The target is a winged helix DNA-binding domain-containing protein from Lachnospiraceae.

Target sequence: MEIHSIPEAFQTKLRLAILSSLLTGKKSFRELKEITSSTDGNLGAQIKKLDELGYVEIEKAFVNNKPQTTCDITAFGREQFKEYVEMLEKLLKPKN

Starting nanobody, numbered sequentially along the chain: EVQLVESGGGLVQAGGSLRLSCVASGITLSGNMLAWYRQPPGNERDWVATIQDGQTYYADSVKGRFTVSRDNAKNTLYLQMNSLEPEDTATYYCWDNKNKIWGQGTLVTVSS

Structure prediction before any mutation:
């Protein structure tokens, strides 16, 4: 992964925040909204885009008879995040 | 009917090669994020390779040995597997992310 060819999934502050918070486990829409300080519409749109790119999966269920959306990072998404971190680590180690 | 059908699996000796195919019917694969996964006996399904927007991605365990490709005219996804190892033994599944559909799987057995 090169700095000039970062995948679309990592190109916004909000997408990075969503993906990084999912590294520790699946989270509800409410949890993600609190973590990212985003609006319902913007958060929903970004989660949908990440799902289309194959980075996250979405589960809709009922908890205490209320609908709840949860989001989890995919194995592909996790490996791409690892590659993104490795690319950044390379930038911290200047060539000699 | 919408389905993905894998083929090309079988028994092969270590160091050998196989080419898997995944043919779609009832849907068009062109432009979709497509992936291969594998499920080793008694284990969870692991990600193997992805093709999206002309780019290919591979799990570390298969880099340099496996190549994913697609033929849009034949509505088919391929996985070329070279330098096979016993650890590659698994049922291989194709995945279409847009339509959220799995294939039925094809068994690959690599003997020492």
């Amino acid at each position: 992964m090169e700095i000039h060819s970062i995948p679309e999934a990592f190109q916004t502050k909000l997408r990075l925040a969503i993906l990084s918070s999912l590294l520790t486990g699946k989270k509800s829409f409410r949890e993600l909204k609190e973590i990212t300080s985003s609006t319902d519409g913007n958060l929903g749109a970004q989660i949908k885009k990440l799902d289309e790119l194959g980075y996250v999966e979405i589960e809709k269920a009922f908890v205490n008879n209320k609908p709840q959306t949860t989001c989890d990072i995919t194995a592909f998404g996790r490996e791409q995040f690892k590659e993104y971190v490795e690319m950044l680590e390379k930038l911290l180690k200047p060539k000699n | 009917e919408v389905q993905l059908v894998e083929s090309g699996g079988g028994l092969v000796q270590a160091g050998g090669s196989l080419r898997l195919s995944c043919v779609a019917s009832g849907i068009t694969l062109s432009g979709n994020m497509l992936a291969w996964y594998r499920q080793p006996p008694g284990n969870e399904r692991d990600w193997v390779a992805t093709i999206q927007d002309g780019q290919t991605y591979y799990a570390d365990s298969v880099k340099g040995r496996f190549t994913v490709s697609r033929d849009n005219a034949k509505n088919t996804l391929y996985l070329q597997m070279n330098s096979l190892e016993p650890e590659d033994t698994a049922t291989y599944y194709c995945w279409d992310n847009k339509n959220k559909i799995w294939g039925q799987g094809t068994l690959v057995t690599v003997s020492s």

Every structure and every change in binding described here is a prediction, not a measurement.

## Mutant 1: N97R

Against the starting design, our first template, N97R is predicted to be far worse. In the template, CDR3 residue Asn97 hydrogen-bonds to the backbone of target Asp51 and Glu52, while the mutant has no reliable pose. Arginine may look attractive beside acidic residues, but backbone bonds demand exact geometry, and it probably reaches too far.

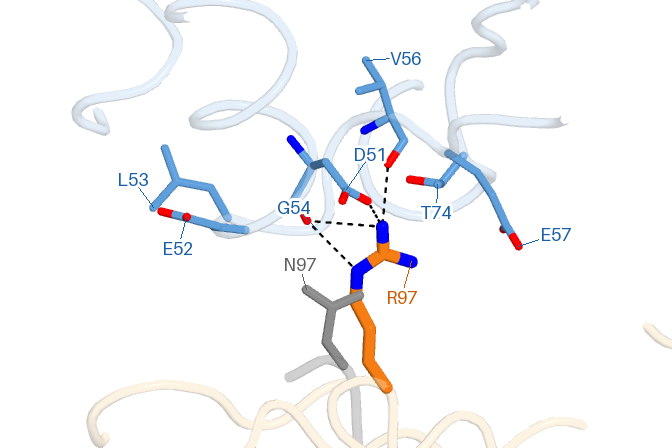
N97R near target Asp51, Glu52 and Gly54, with the old side chain gray, the new one orange and target residues blue. Each close-up shows one of several predicted models, with close polar atoms joined by dashes; the text goes by what most predictions agree on, which may be fewer bonds.

## Mutant 2: K100Q

For K100Q, the model gives severely impaired binding. Lys100, also in CDR3, forms a salt bridge with target Asp51. Glutamine is polar but uncharged, and the mutant cannot be placed with confidence, which suggests that this charge pair helps anchor the loop.

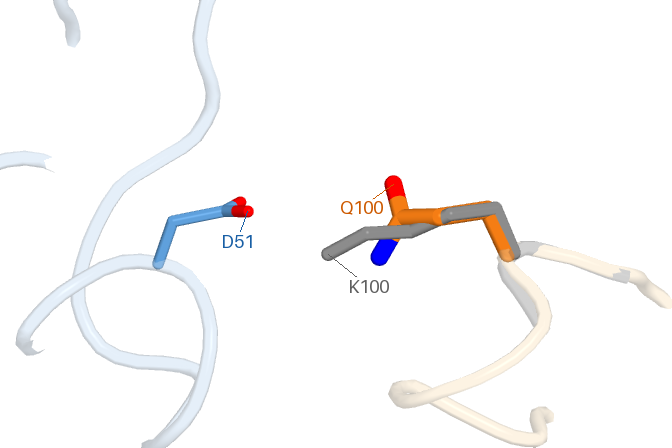
K100Q laid onto the template's pose, beside target Asp51.

## Mutant 3: M33L and N97L

Checked in silico, M33L with N97L looks like a large downgrade. Met33 in CDR1 rests against target Gly54 and Phe76, and leucine's side chain cannot hydrogen-bond as asparagine can at binder position 97. No convincing pose emerges, and this mutant alone cannot divide the blame between the swaps.

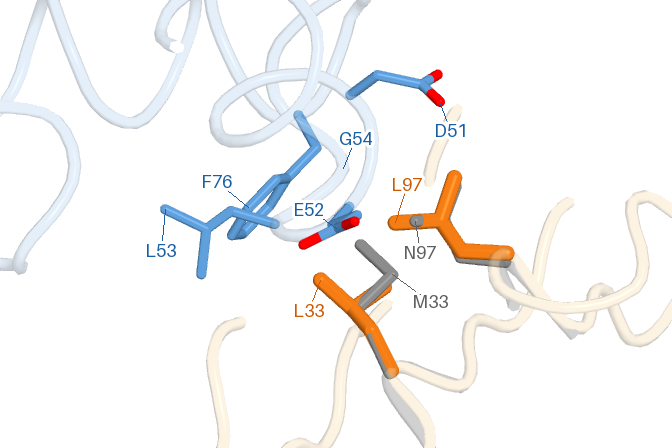
M33L and N97L laid onto the template's pose, near target Asp51, Glu52, Gly54 and Phe76.

## Mutant 4: Q52L

Compared with the template, Q52L comes out better in the prediction. Gln52 in CDR2 only grazes target Leu53, whereas the new leucine packs against it. Replacing a polar amide with a hydrocarbon probably buries this greasy patch more effectively. Q52L joins the template.

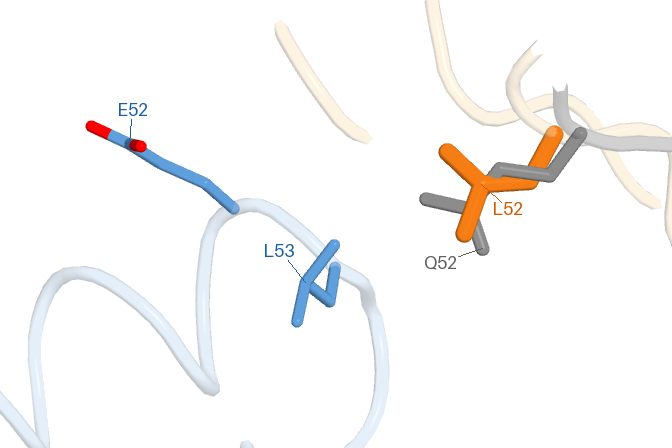
Q52L beside target Glu52 and Leu53.

## Mutant 5: T50E

The predicted effect of T50E is much weaker binding. Thr50 in CDR2 sits against target Phe76, and with glutamate there the model finds no dependable pose. Pressing a longer, charged side chain onto an aromatic ring likely costs both space and favorable contact with water.

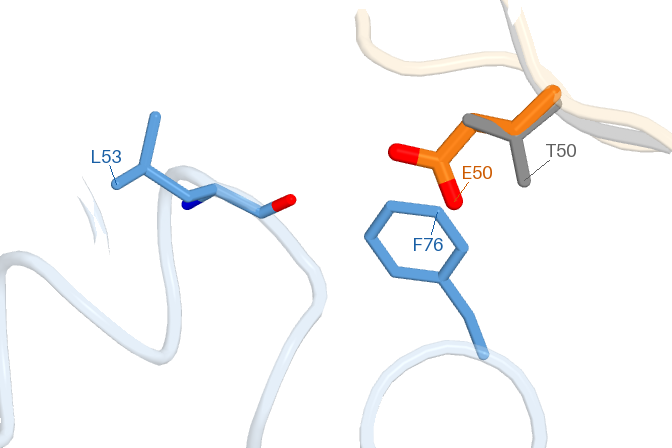
T50E near target Leu53 and Phe76.

## Mutant 6: L52R and Y57R

In silico, L52R with Y57R looks like a downgrade. In CDR2, Arg52 only brushes target Leu53, and Arg57 trades tyrosine's packing on target Phe76 and Gln80 for a hydrogen bond to Gln80. Binder Thr50 also leaves Phe76.

Binder Met33 gains packing on target Leu53, and binder Lys100 gains a bond to the backbone of target Asp51. These apparently fail to repay the lost hydrophobic contact, though neither swap can be singled out.

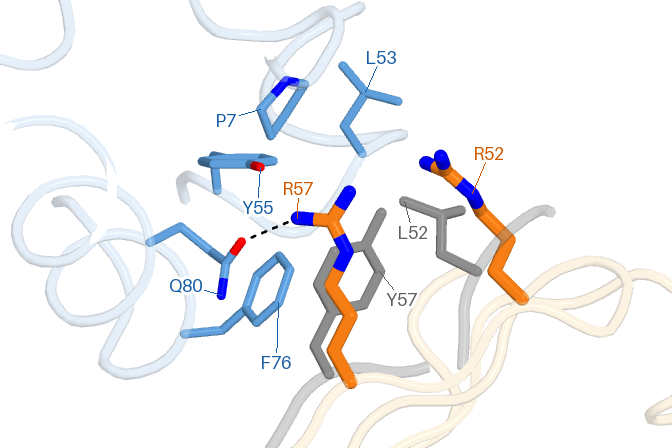
L52R and Y57R near target Leu53, Tyr55, Phe76 and Gln80.

## Mutant 7: Y58R

Y58R and the template are predicted to be about equivalent. Neither tyrosine nor arginine at this CDR2 position keeps a steady contact with the target, which may be why such a big chemical change matters so little. The template keeps Tyr58.

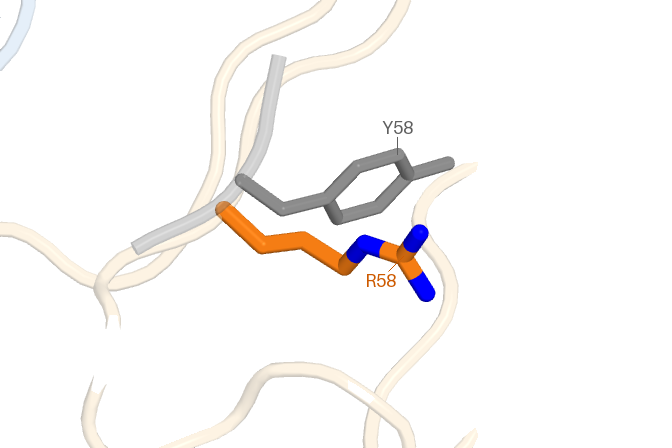
Y58R, with no target residue close enough to draw.

## Mutant 8: N97Y

The model reports sharply impaired binding for N97Y. Binder Asn97's bonds to the backbone of target Asp51 and Glu52 give way to an uncertain pose. Tyrosine can donate a hydrogen bond, but from the far end of a bulky ring. Like arginine, it seems too large for this site.

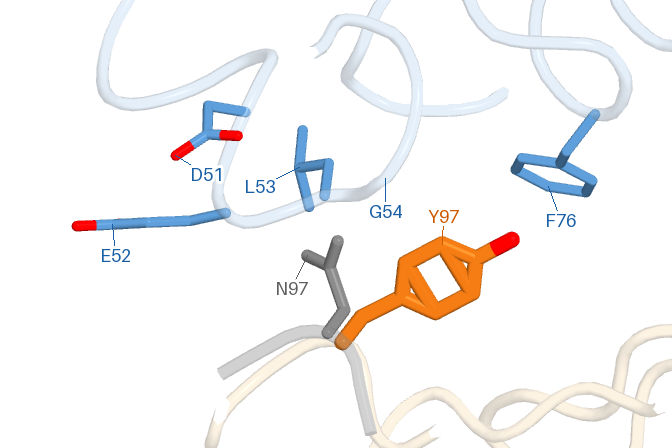
N97Y near target Asp51, Glu52, Gly54 and Phe76.

## Mutant 9: D53N and Y58L

The computed check on D53N with Y58L shows an upgrade. Neither original CDR2 residue has a steady target contact. Now binder Asn53 lightly touches target Glu8 and Leu53, and binder Leu58 just reaches target Glu83.

Removing a negative charge near Glu8 could ease repulsion, but the contacts are faint and the swaps arrive together, so neither earns the credit alone. Both enter the template.

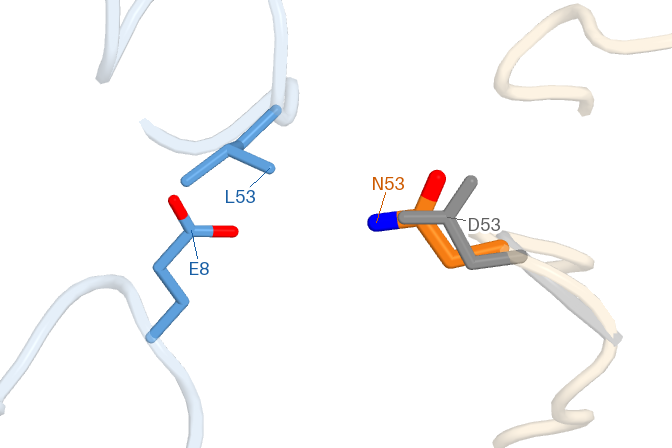
D53N near target Glu8 and Leu53.

## Mutant 10: Y57W

Set against the new template, Y57W is predicted to be far worse. Tryptophan keeps binder Tyr57's packing on target Phe76 and Gln80, and even adds a hydrogen bond to Gln80. Elsewhere, binder Leu52 loses its packing on target Leu53, and binder Asp60 moves away from the like charge of target Glu83.

The larger ring may shift the whole nanobody, although these contacts do not fully explain so large a drop.

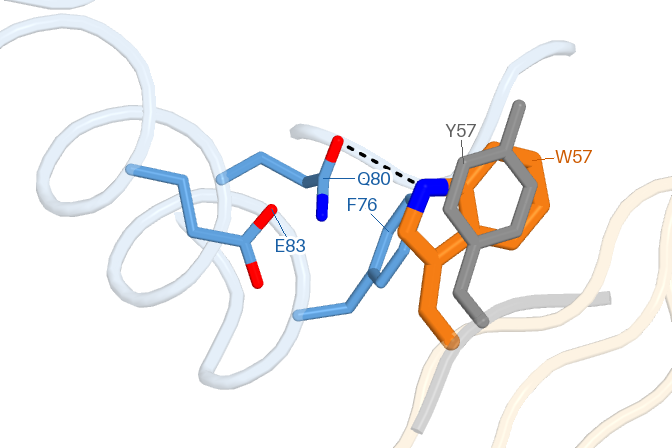
Y57W beside target Phe76, Gln80 and Glu83.

## Mutant 11: M33L

With M33L alone, modelled binding is impaired. Binder Leu33 packs on target Leu53 instead of Gly54 and Phe76, and binder Leu52 loses its own contact with Leu53. Methionine's flexible, unbranched chain seems to fit where branched leucine does not.

The damage is milder than in mutant 3, hinting that N97L contributed there, though the templates differ.

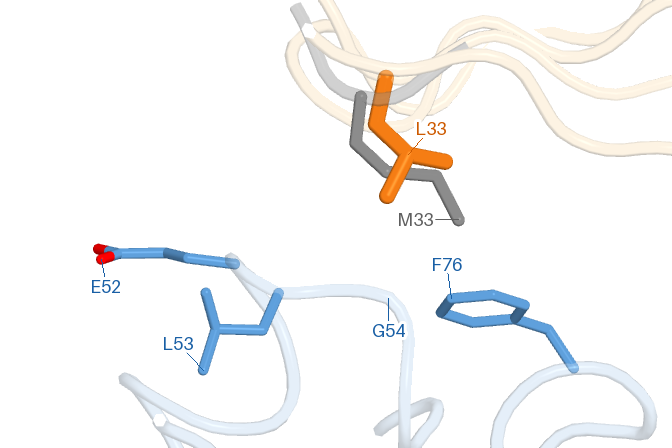
M33L near target Leu53, Gly54 and Phe76.

## Mutant 12: N53F

N53F looks like a downgrade in silico. Binder Asn53 only skims target Glu8 and Leu53, while phenylalanine packs properly on Leu53. That apparent gain does not explain the outcome. Perhaps a large hydrophobic ring is poorly suited to an edge position near a charged residue.

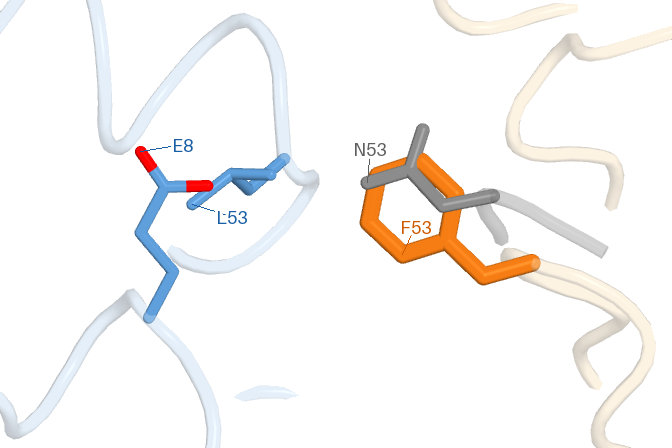
N53F beside target Glu8 and Leu53.

## Mutant 13: Y57F

The prediction rates Y57F about level with the template. Phenylalanine packs on target Phe76 and Gln80 just as binder Tyr57 does, so the hydroxyl appears dispensable. Taken with the tryptophan result, this points to ring size as what matters. Tyr57 stays.

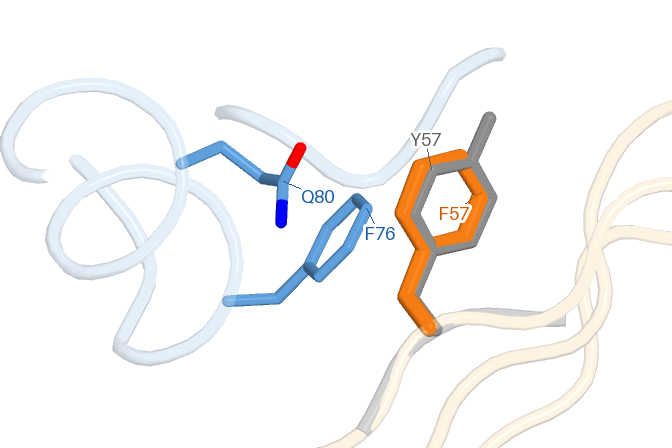
Y57F against target Phe76 and Gln80.

## Mutant 14: T56L

For T56L, the model returns improved binding. Neither threonine nor leucine at this CDR2 position contacts the target steadily, but Asn32 in CDR1 gains a hydrogen bond to the backbone of target Glu52. The benefit may be indirect, through a small adjustment of the loops. T56L is carried into the template.

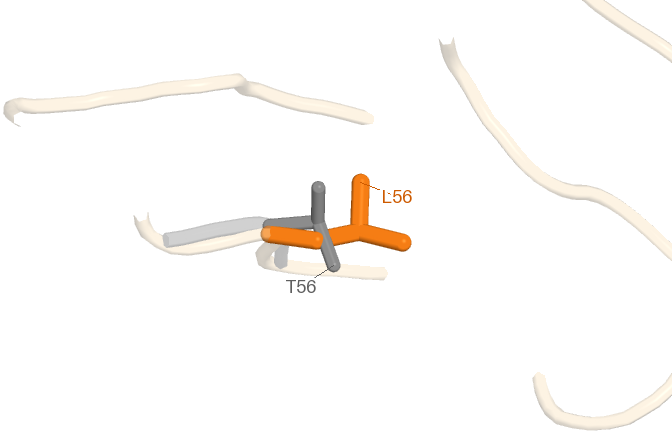
T56L, with no target residue near enough to show.

## Mutant 15: N99H

Checked computationally, N99H looks like a wash. This CDR3 position has no lasting target contact as either asparagine or histidine, even though it lies between binder Asn97 and Lys100. Being close to key residues in sequence does not make a residue part of the interface. The template is unchanged.

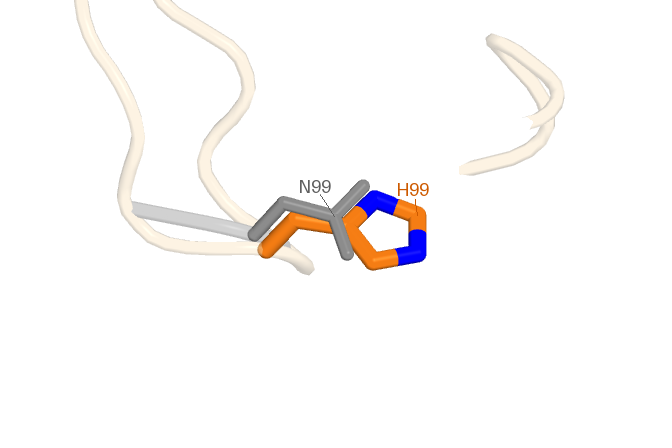
N99H, with no target residue within drawing range.

## Mutant 16: L52F and N53I

Relative to the template, L52F with N53I is predicted to be far worse. By now binder Leu52 packs on both target Leu53 and Phe76, while binder Asn53 grazes Leu53. The mutant has no trustworthy pose. A ring beside a branched side chain could crowd this patch, but the effects of the two swaps cannot be separated.

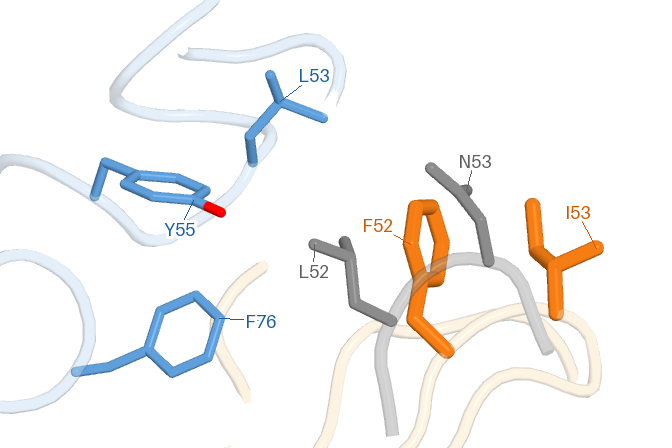
L52F and N53I near target Leu53, Tyr55 and Phe76.

## Mutant 17: L52Y

Modelled binding falls steeply with L52Y. Where binder Leu52 packs on target Leu53 and Phe76, tyrosine makes no steady contact. Binder Met33 picks up Leu53, but binder Asn32 loses its bond to the backbone of target Glu52. The site seems to suit a compact aliphatic side chain, which would also fit the poor showing of the arginine and phenylalanine double mutants.

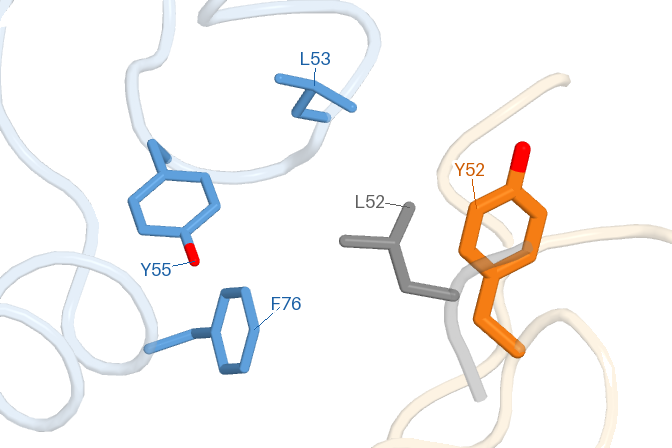
L52Y near target Leu53, Tyr55 and Phe76.

## Mutant 18: N97Q

In silico, N97Q looks like a downgrade. Binder Gln97 keeps the bond to target Asp51's backbone, adds a further bond to that residue and packs on target Gly54. However, both it and binder Asn32 lose their hold on the backbone of target Glu52. Keeping the amide preserves a pose, but even one extra methylene seems to spoil the geometry.

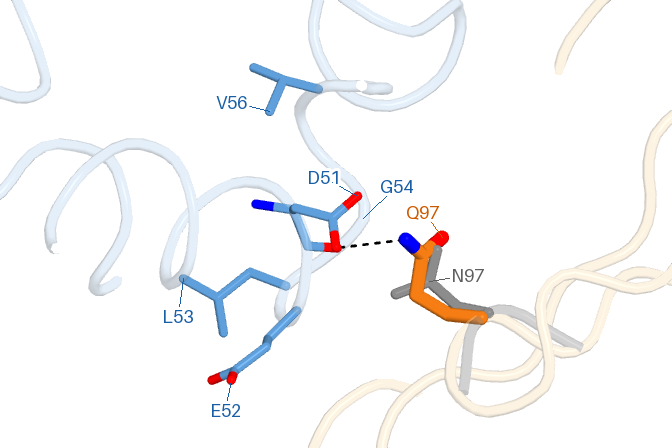
N97Q near target Asp51, Glu52 and Gly54.

## The resulting design

The best design is mutant 14, which carries Q52L, D53N, T56L and Y58L, all in CDR2. It is predicted to bind far better than the starting nanobody, with moderate confidence in the modelled interface.

Final sequence: EVQLVESGGGLVQAGGSLRLSCVASGITLSGNMLAWYRQPPGNERDWVATILNGQLYLADSVKGRFTVSRDNAKNTLYLQMNSLEPEDTATYYCWDNKNKIWGQGTLVTVSS

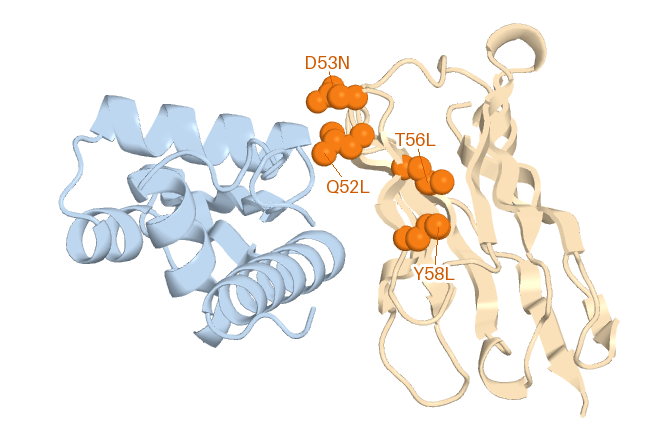
The whole final complex, with the target pale blue, the binder pale orange and side chains that differ from the start as orange spheres.

## What this target wants

The predictions favor closely fitted hydrophobic cover over target Leu53, Gly54 and Phe76. On the binder, that means flexible methionine at 33, small uncharged threonine at 50, leucine at 52, and tyrosine or phenylalanine at 57. Framework Trp47, never varied, adds packing on target Ala75, Phe76 and Glu79.

They also favor precise polar anchors where a target helix ends. Binder Asn97 bonds to the backbone of target Asp51 and Glu52, supported by binder Asn32 at Glu52, and binder Lys100 supplies a positive charge for Asp51. In the framework, Lys63 pairs with target Glu83, while Asp60 sits near the like charges of target Glu83 and Glu86; neither was tested.

At the binder's edges, the predictions favor Asn53 with Leu58, judged only as a pair, and Leu56, while positions 58 and 99 tolerate the single swaps tried. They argue against charge in the hydrophobic patch, aromatic rings at 52 or 53, tryptophan at 57, leucine at 33, neutralizing Lys100 and lengthening Asn97. An added contact is a poor bargain here when it displaces the packing or backbone bonds already in place.